# Redesigning a minibinder for a MORN repeat protein

The target is a MORN repeat protein from Verrucomicrobiota, possibly a single domain of it.

Target sequence: MVGLGAVALLLTWDRELVELSELRLEDGRYFENTGDLAFSGRAVEYYSDGSLKSQSDFKEGKQHGWSLGFYLNGQMQVREGFRMGVSHGVRTKWFENGTKRSEGRIAEGRFEGTFRRWSENGQLLSELSLEAGVPHGLSRSWYAGGGLKLEVRMERGEEISRKEFKDEAL

Starting binder: MDFDKMTDEDLKKLLEKYKELLKKRYSPEIVEMYMDILEEPPEDLTEPERIVDGKIIYLNMKAQ

Computed backbone of the complex, before any changes:
């Protein structure tokens, strides 16, 4: 069954669709196979059973806008933003069951702010805070049972303080 | 190393080398959290991605 997110995207579609394999890559830009004009539009990939595997937006031959990936079961696997071929914006990944797997903000190809990772059952496992890809700010991790395990404050890559917590499992 | 021609085993070796560099700079717990980002399989639709010196690097020729 196609997931609701995939159906909603298809229902709002009103721009040119091509299969990604029909574009040719030259000097870091995608072109339509028979032309000299850099591709602007939406490219898709399909699994062998015909279900949507990926959807990526292009401007002037480079990824620009959203790129989406899907599991074979139709659940969204990844959503990543691009600006002229460079990762930018919030990147989210999910597990096959539809719960979040990881999420972080990217600016000019580097993580900014807090990168989060979860388990398949939705429990938060870690938060790593970064500035221009360098640990900065408050970072945390948790035990599998959900209890806080560690808090570390960093300033531009240097550890300032830490608090360690015991697993309070009885 | 030529990123365009890396096998999965080559990528694992690169990540292990990067982990050792991180250990020189950060506590074990920070290294573990950082490697959680790197060790998730790339799920990107069109390009593998890697993090080197805090920057995501696309490892195929499409990212030029």
């Amino acid at each position: 069954m196609v997931g609701l997110g995939a159906v909603a995207l298809l229902l709002t579609w009103d721009r040119e669709l091509v299969e990604l394999s029909e574009l040719r890559l030259e000097d870091g830009r995608y072109f339509e196979n028979t032309g000299d004009l850099a591709f602007s539009g939406r490219a898709v990939e399909y699994y062998s059973d015909g279900s949507l595997k990926s959807q990526s937006d292009f401007k002037e031959g480079k990824q620009h806008g959203w790129s989406l990936g899907f599991y074979l079961n139709g659940q969204m696997q990844v959503r990543e933003g691009f600006r002229m071929g460079v990762s930018h914006g919030v990147r989210t990944k999910w597990f096959e069951n539809g719960t979040k797997r990881s999420e972080g903000r990217i600016a000019e190809g580097r993580f900014e702010g807090t990168f989060r990772r979860w388990s398949e059952n939705g429990q938060l496992l870690s938060e790593l805070s970064l500035e221009a890809g360098v640990p900065h700010g408050l970072s945390r991790s948790w035990y599998a049972g959900g209890g806080l395990k560690l808090e570390v404050r960093m300033e531009r890559g240097e550890e300032i303080s830490r608090k360690e917590f015991k697993d309070e499992a009885l | 190393m030529d990123f365009d021609k890396m096998t999965d085993e080559d990528l694992k070796k690169l990540l292990e080398k990067y982990k050792e560099l991180l250990k020189k700079r950060y506590s074990p717990e920070i290294v573990e959290m950082y490697m959680d980002i790197l060790e998730e399989p790339p799920e990107d639709l069109t390009e593998p991605e890697r993090i080197v010196d805090g920057k995501i690097i696309y490892l195929n020729m499409k990212a030029q």

Every structure and every effect on binding described here is computed, not measured.

## The binder's second helix and its surroundings

The first round applies Asp8Asn, Asp36Asn, Glu40Asp and Leu59Ala to the starting binder. Asp8 in helix 1 and Leu59 in helix 3 have no lasting target contacts. Asp36 in helix 2 grazes target Arg117, and loop residue Glu40 forms a salt bridge with target Arg101. What would you expect these changes to do to binding, if anything?

They are predicted to strengthen it greatly, and this variant becomes the parent, the design on which further changes are made. The pose shifts: Asn36 packs against target Arg117, Ala59 brushes target Gly109 and Arg110, and Asn8 and Asp40 make no stable contact. Binder Tyr34 and Leu38 now reach target Phe111, while Ile37 reaches target Leu128. Better hydrophobic packing may explain the gain, though no single change can be credited.

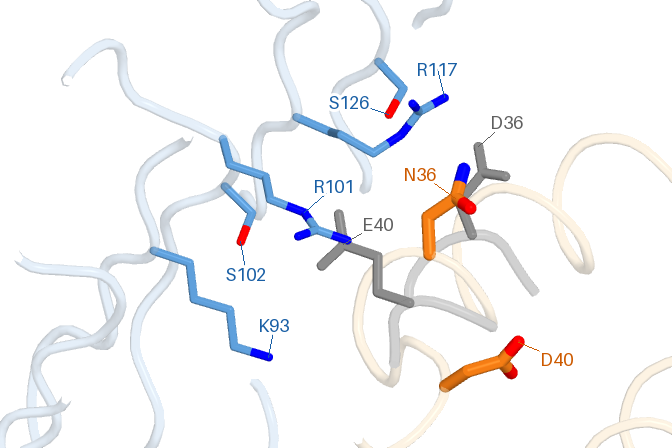
Asp36Asn and Glu40Asp near target Arg101 and Arg117, with old side chains in gray, new ones in orange and target residues in blue. Here and below, any dashes link polar atoms that lie close in one sampled model; only those that persist from model to model count as bonds in the text.

Next comes Ala59Lys, at the helix 3 position lying lightly against target Gly109 and Arg110. Is binding preserved, improved or reduced?

Sharply reduced, in the prediction. Lys59 finds no steady partner and the pose moves. Binder Asp40 gains a salt bridge to target Lys93, but Tyr34 leaves target Phe111, and Asp4 loses target Leu25 and Gly28. A long, positive side chain may fit poorly beside the target's arginine.

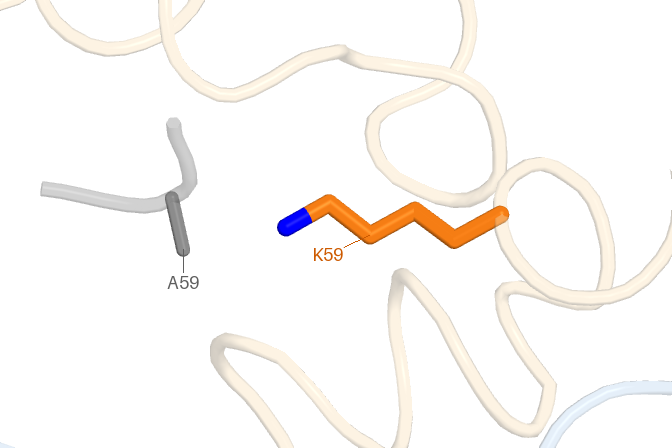
Ala59Lys, with the old binder laid onto the new pose and no target residue near enough to draw.

Asn36Glu puts a negative charge where the binder rests against target Arg117. Would you call it a gain or a loss?

Seemingly a large loss, as modelled. Glu36 forms a salt bridge with target Arg101, hydrogen-bonds to Ser102 and packs against Phe115. However, the binder shifts, again giving up its Asp4 contacts and the packing of Tyr34 on target Phe111. The new charge pair probably comes at the expense of a better overall fit.

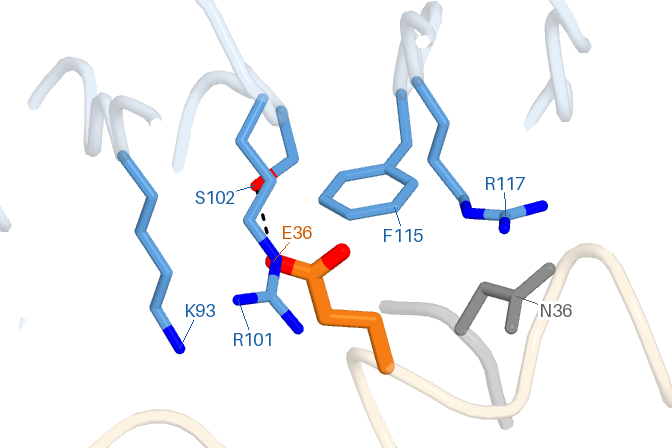
Asn36Glu among target Arg101, Ser102, Phe115 and Arg117.

The following round combines Ile30Ser, Tyr34His, Asn36His and Ala63Ser. In helix 2, Ile30 touches target Val152 and Asn36 touches target Arg117. Tyr34 lies against target Phe111, Leu128, Leu130 and Pro135 and hydrogen-bonds to the Gly133 backbone. Ala63, in helix 3, skims target Arg110, Ala132 and Val134. Does this variant have better affinity than the parent?

No, its predicted affinity is far poorer. No reliable pose emerges, so its contacts are unknown. Smaller, more polar side chains at 30 and 34 plausibly undermine the hydrophobic interface, but the changes cannot be separated.

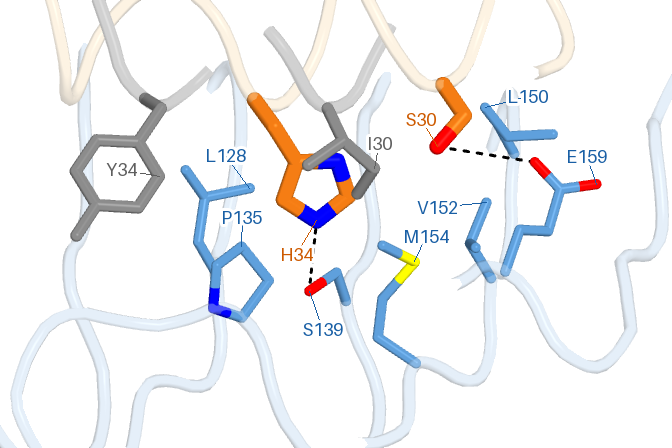
Tyr34His and Ile30Ser near target Leu128, Pro135 and Val152.

## The Tyr26 loop and the nonpolar contacts

Tyr26Leu changes the binder loop preceding helix 2, where the tyrosine rests on target Pro135, Met154 and Gly157. Is it harmful or helpful?

Very harmful, the prediction suggests. Leu26 only grazes the same residues, and binder Glu29 now sits near the like-charged target Glu164. Hydrophobicity alone seems insufficient here: a broad aromatic ring probably covers this surface as a shorter, branched side chain cannot.

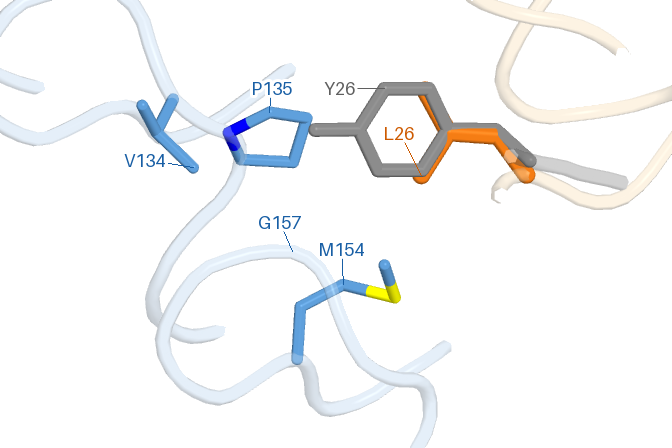
Tyr26Leu beside target Pro135, Met154 and Gly157.

Now consider Arg25Glu, Ile37Ser, Leu38Val and Ile51Phe together. Arg25 in helix 1 brushes target Arg156 and Gly157, and Ile51 in helix 3 brushes target Leu25 and Tyr30. In helix 2, Ile37 packs against target Phe111, Phe115 and Leu128, and Leu38 against Phe111. Is the variant better, worse or tied?

Much worse, by the computed result. Glu25 and Val38 lack steady contacts, Ser37 keeps both phenylalanines but loses target Leu128, and Phe51 meets target Gln63. Binder Tyr34 also loses target Phe111, and Asn60 its hydrogen bond to target Gly109. Thinner packing around Phe111 is a likely contributor.

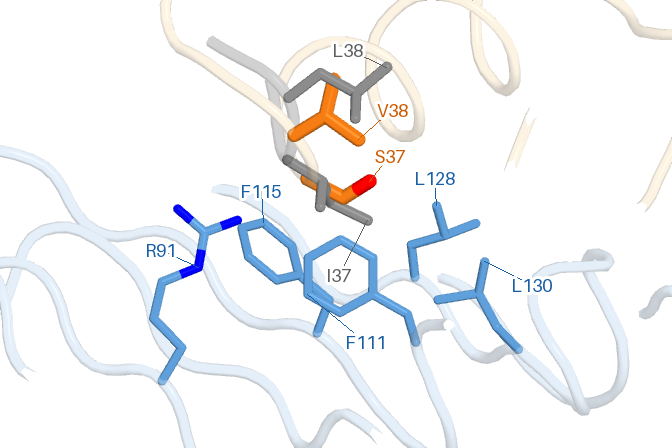
Ile37Ser and Leu38Val near target Phe111, Phe115 and Leu128.

Another round brings Tyr26Gln, Leu38Met, Glu47Ile and Ile56Phe. Tyr26 covers target Pro135, Met154 and Gly157, and Leu38 contacts target Phe111. In helix 3, Glu47 lightly touches target Tyr30, while Ile56 sits against target Ser87 and Phe111. How would you expect binding to respond?

It probably weakens greatly, according to the model, which cannot place this binder with confidence. Given the leucine result, losing the ring at 26 is one suspect, although the other changes may also matter.

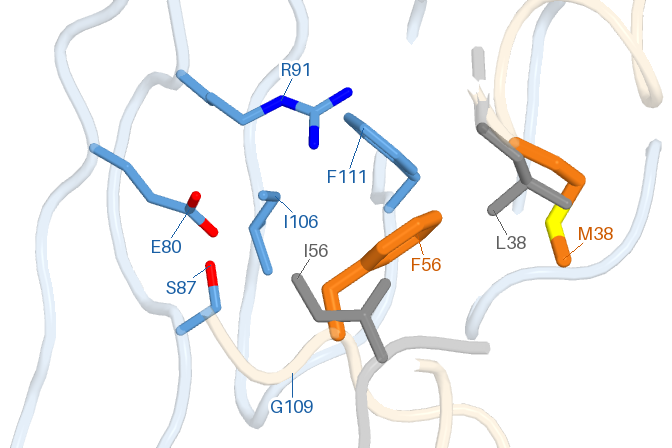
Ile56Phe and Leu38Met around target Ser87, Ile106 and Phe111.

Ile30Thr alone alters the helix 2 residue that lies against target Val152. Does it preserve, improve or reduce binding?

Predicted binding is severely reduced, with no dependable pose. Threonine keeps the branching of isoleucine but is smaller and carries a hydroxyl. Together with the earlier serine variant, this suggests that position 30 needs nonpolar bulk, whether for touching the target or for supporting the binder's own fold.

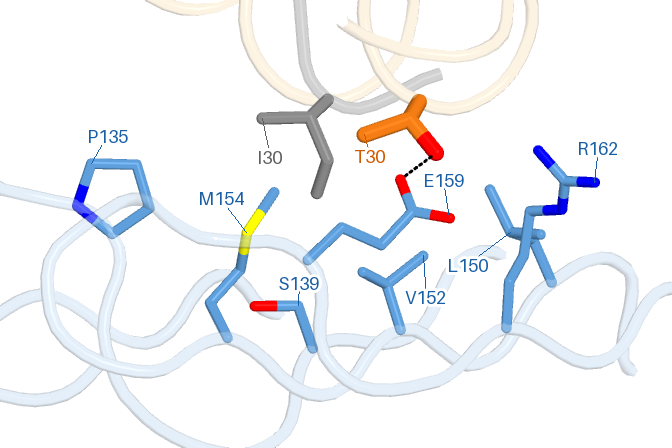
Ile30Thr near target Leu150, Val152 and Met154.

## The binder's third helix

Asn36Glu returns, accompanied by Pro48Asn, Ile56Thr and Asn60His in helix 3. In the parent, Asn36 contacts target Arg117, Pro48 contacts target Leu20 and Tyr30, and Ile56 contacts target Ser87 and Phe111. Asn60 packs against target Arg110 and Phe111 and hydrogen-bonds to the backbone of Gly109 and Phe111. Is this a gain or a loss?

The prediction points to a heavy loss. In a shifted pose, Glu36 pairs with target Arg117, Asn48 has no stable partner, and Thr56 and His60 move to target Gly133 and Val134, respectively. Helix 3 appears to lose its footing, though Asn36Glu is already costly by itself.

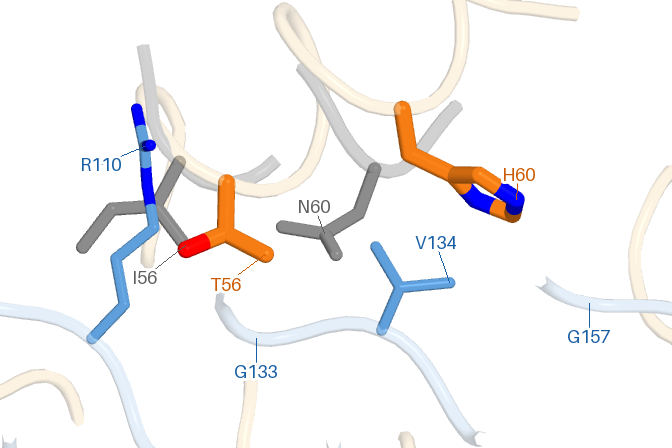
Asn60His and Ile56Thr near target Arg110, Gly133 and Val134, with the old binder laid onto the new pose.

Pro48Ile replaces only the proline that sits against target Leu20 and Tyr30. Does it give better affinity than the parent has?

No, computed affinity is much poorer. Ile48 makes no lasting contact and the pose shifts. Binder Tyr34 and Leu38 lose their packing on target Phe111, and Asn60 loses its hydrogen bond to that residue. Since neither asparagine nor isoleucine keeps the local contacts, proline's compact ring or rigid backbone may help seat this helix.

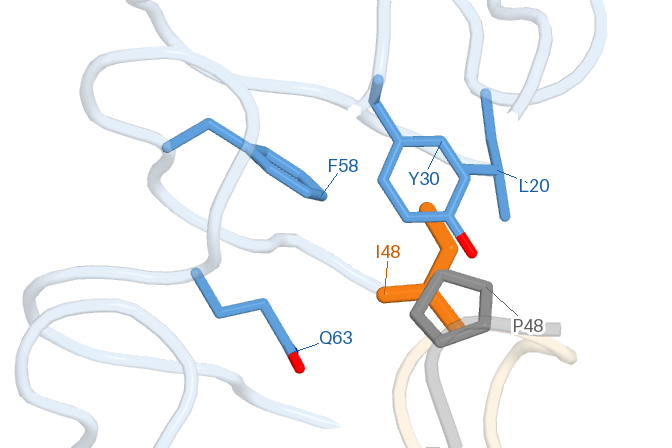
Pro48Ile beside target Leu20 and Tyr30.

Asp53Tyr replaces a helix 3 aspartate that forms a salt bridge with target Arg91. Is that harmful or helpful?

Helpful, apparently: predicted binding plainly improves, and this variant becomes the parent. Tyr53 itself has no steady target contact. Target Arg91 instead hydrogen-bonds to the backbone of binder Ile37, and binder Asp44 pairs with target Lys53, although binder Glu29 comes close to target Glu164. The benefit may be indirect, with the arginine freed for a more useful partner.

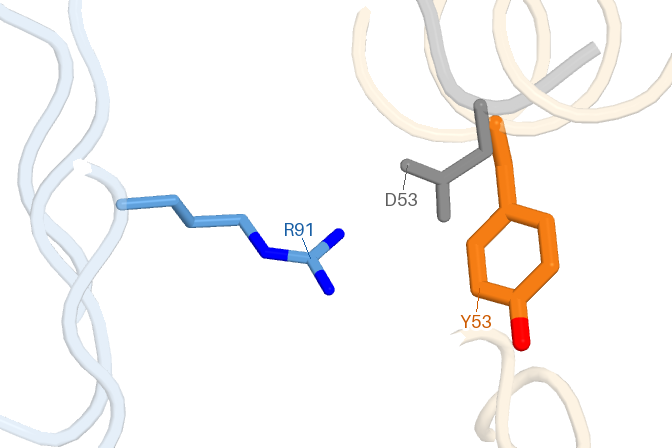
Asp53Tyr and target Arg91.

## The hydrophobic centre and its polar rim

The new parent receives Met33Arg, Tyr34Gln, Glu39Lys and Ala59Lys. Met33 in helix 2 packs against target Leu128 and Ser141, and Tyr34 spans the target patch from Phe111 to Pro135. Loop residue Glu39 pairs with target Lys93 and Arg101, while the Ala59 backbone hydrogen-bonds to target Arg110. Better, worse or a tie?

Far worse in the prediction, which yields no trustworthy pose. The changes put polar groups on a hydrophobic patch and lysines near positive target residues. Any of them could contribute, and Ala59Lys has already fared badly alone.

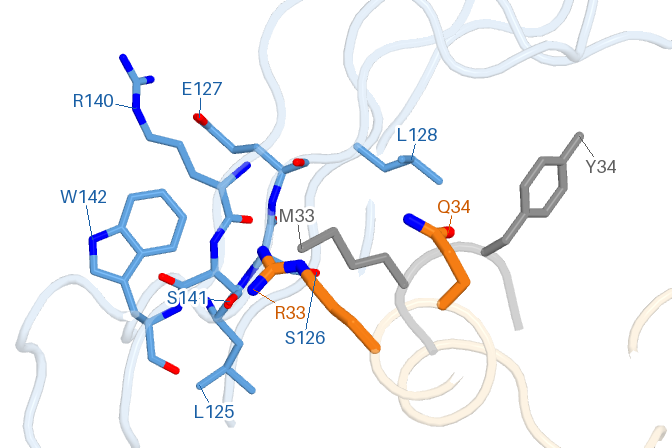
Tyr34Gln and Met33Arg near target Leu128 and Ser141, with the variant laid onto the parent's pose.

The next set is Ile37Asp, Ile56Lys, Asn60Trp and Ala63Asp. Ile37 contacts target Phe111, Phe115 and Leu128, with its backbone bonded to Arg91. Ile56 touches target Ser87 and Phe111, Asn60 bonds to the target backbone at Gly109 and Phe111, and Ala63 rests on target Arg110. What do you expect this to do to binding?

It is predicted to weaken it substantially, despite new salt bridges: Asp37 with target Arg91 and Lys93, Lys56 with target Glu80, and Asp63 with target Arg110. Lys56 also lies near the positive Arg91, and Trp60 loses the hydrogen bond to Phe111. Binder residues 34, 37, 38 and 56 all leave target Phe111, and charge pairs seem a poor replacement for that packing.

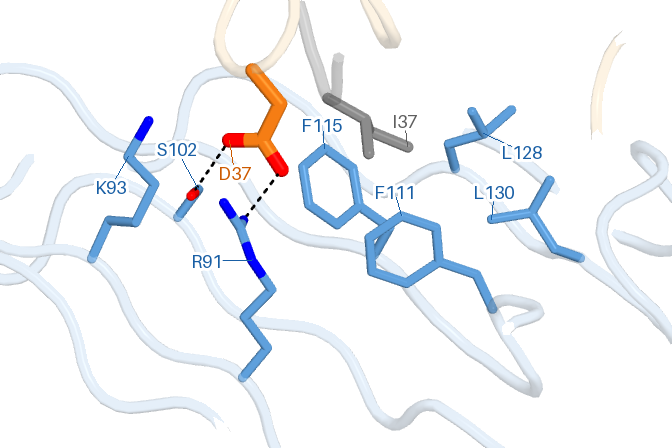
Ile37Asp among target Arg91, Lys93, Phe111 and Phe115.

Tyr18Ala, Glu29Ser, Asp44Ala and Val52Ala all shorten side chains. Tyr18 in helix 1 grazes target Gly133. Glu29 in helix 2 touches target Leu150 and pairs with Arg162, close to Glu164. Loop residue Asp44 pairs with target Lys53, and Val52 in helix 3 contacts target Phe82. Is binding preserved, improved or reduced?

Roughly preserved, as modelled, and the parent is retained. Ala18 loses its contact, Ser29 and Ala44 only brush their partners, and Ala52 still packs against target Phe82. Binder Glu39 loses its salt bridges too. These charge pairs may contribute little, although relief of the repulsion from target Glu164 could mask a cost.

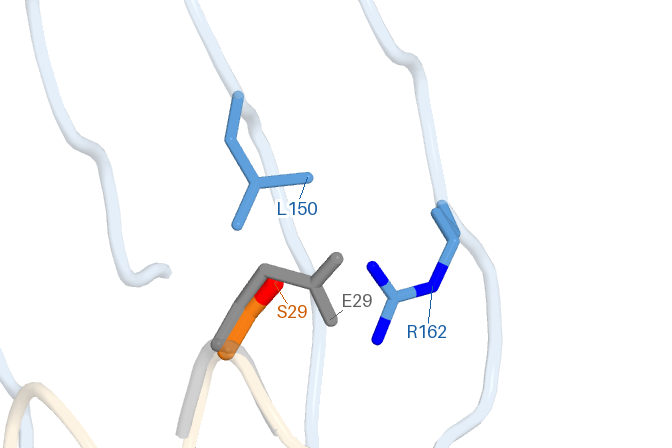
Glu29Ser beside target Leu150 and Arg162.

Ser27Asn changes the loop serine that hydrogen-bonds to target Arg162. A gain or a loss, in your view?

A large predicted loss. Asn27 bonds to target Glu159 instead. Farther away, binder Ile37 loses its backbone bond to target Arg91, and Asp40 replaces Glu39 as the binder's salt-bridge partner in that area. Serine's small size may help position the loop, but the contacts do not fully explain so large an effect.

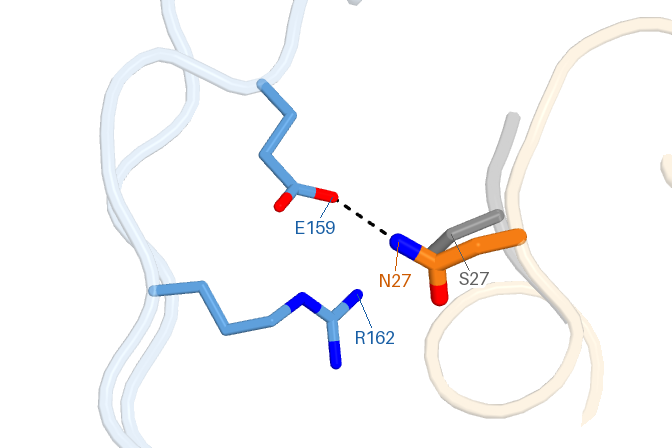
Ser27Asn with target Glu159 and Arg162.

Tyr26Asp, Glu39Met, Lys55Leu and Ile56Phe make up another round. Tyr26 rests on target Pro135, Met154 and Gly157, and Glu39 pairs with target Lys93 and Arg101. In helix 3, Lys55 skims target Gly85, and Ile56 contacts target Ser87 and Phe111. Does affinity exceed the parent's?

No, it is predicted to be far poorer, and the binder adopts a different pose. Asp26 pairs with target Arg110, while Met39 lands among target Leu128, Ser141, Leu150 and Val152. Leu55 has no stable contact, and Phe56 just reaches target Pro135. Removing Tyr26 plausibly helps unseat the binder, though this round does not isolate it.

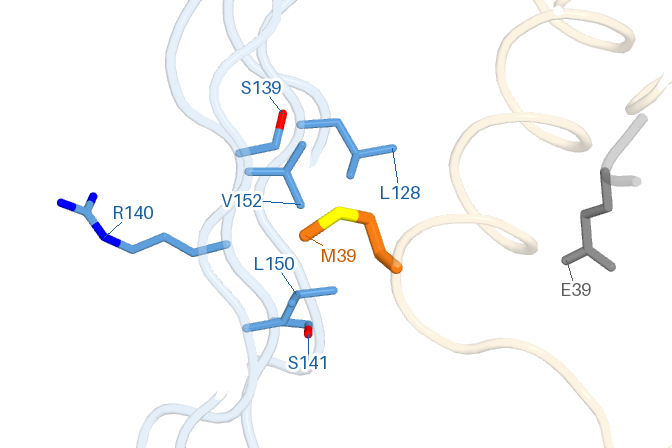
Glu39Met near target Leu128, Ser141, Leu150 and Val152, with the old binder laid onto the new pose.

## What this target wants from a binder

The best design carries Asp8Asn, Asp36Asn, Glu40Asp, Asp53Tyr and Leu59Ala. Its interface is modelled with confidence, and its predicted binding is far better than that of the starting binder.

Final binder: MDFDKMTNEDLKKLLEKYKELLKKRYSPEIVEMYMNILEDPPEDLTEPERIVYGKIIYANMKAQ

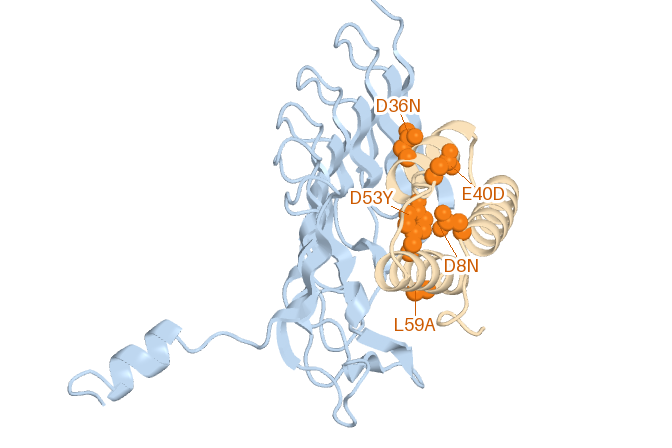
The final complex, with the target in pale blue, the binder in pale orange and side chains that differ from the start as orange spheres.

The predictions favor a hydrophobic centre, with binder Met33, Tyr34, Ile37, Leu38 and Ile56 covering the target surface around Phe111, Phe115 and Leu128. Binder Asn60 adds hydrogen bonds to the neighbouring target backbone. These positions were changed only in groups, so their individual importance is inferred.

Single changes give firmer guidance. In the binder, they favor an aromatic ring at 26, a small serine at 27, nonpolar isoleucine at 30, neutral asparagine at 36, proline at 48, tyrosine over aspartate at 53, and alanine over lysine at 59. Binder positions 18, 29, 44 and 52 appear to tolerate smaller side chains, at least together.

Above all, the predictions argue against putting polar or charged groups into the hydrophobic centre, and against gaining salt bridges at the cost of the packing around target Phe111.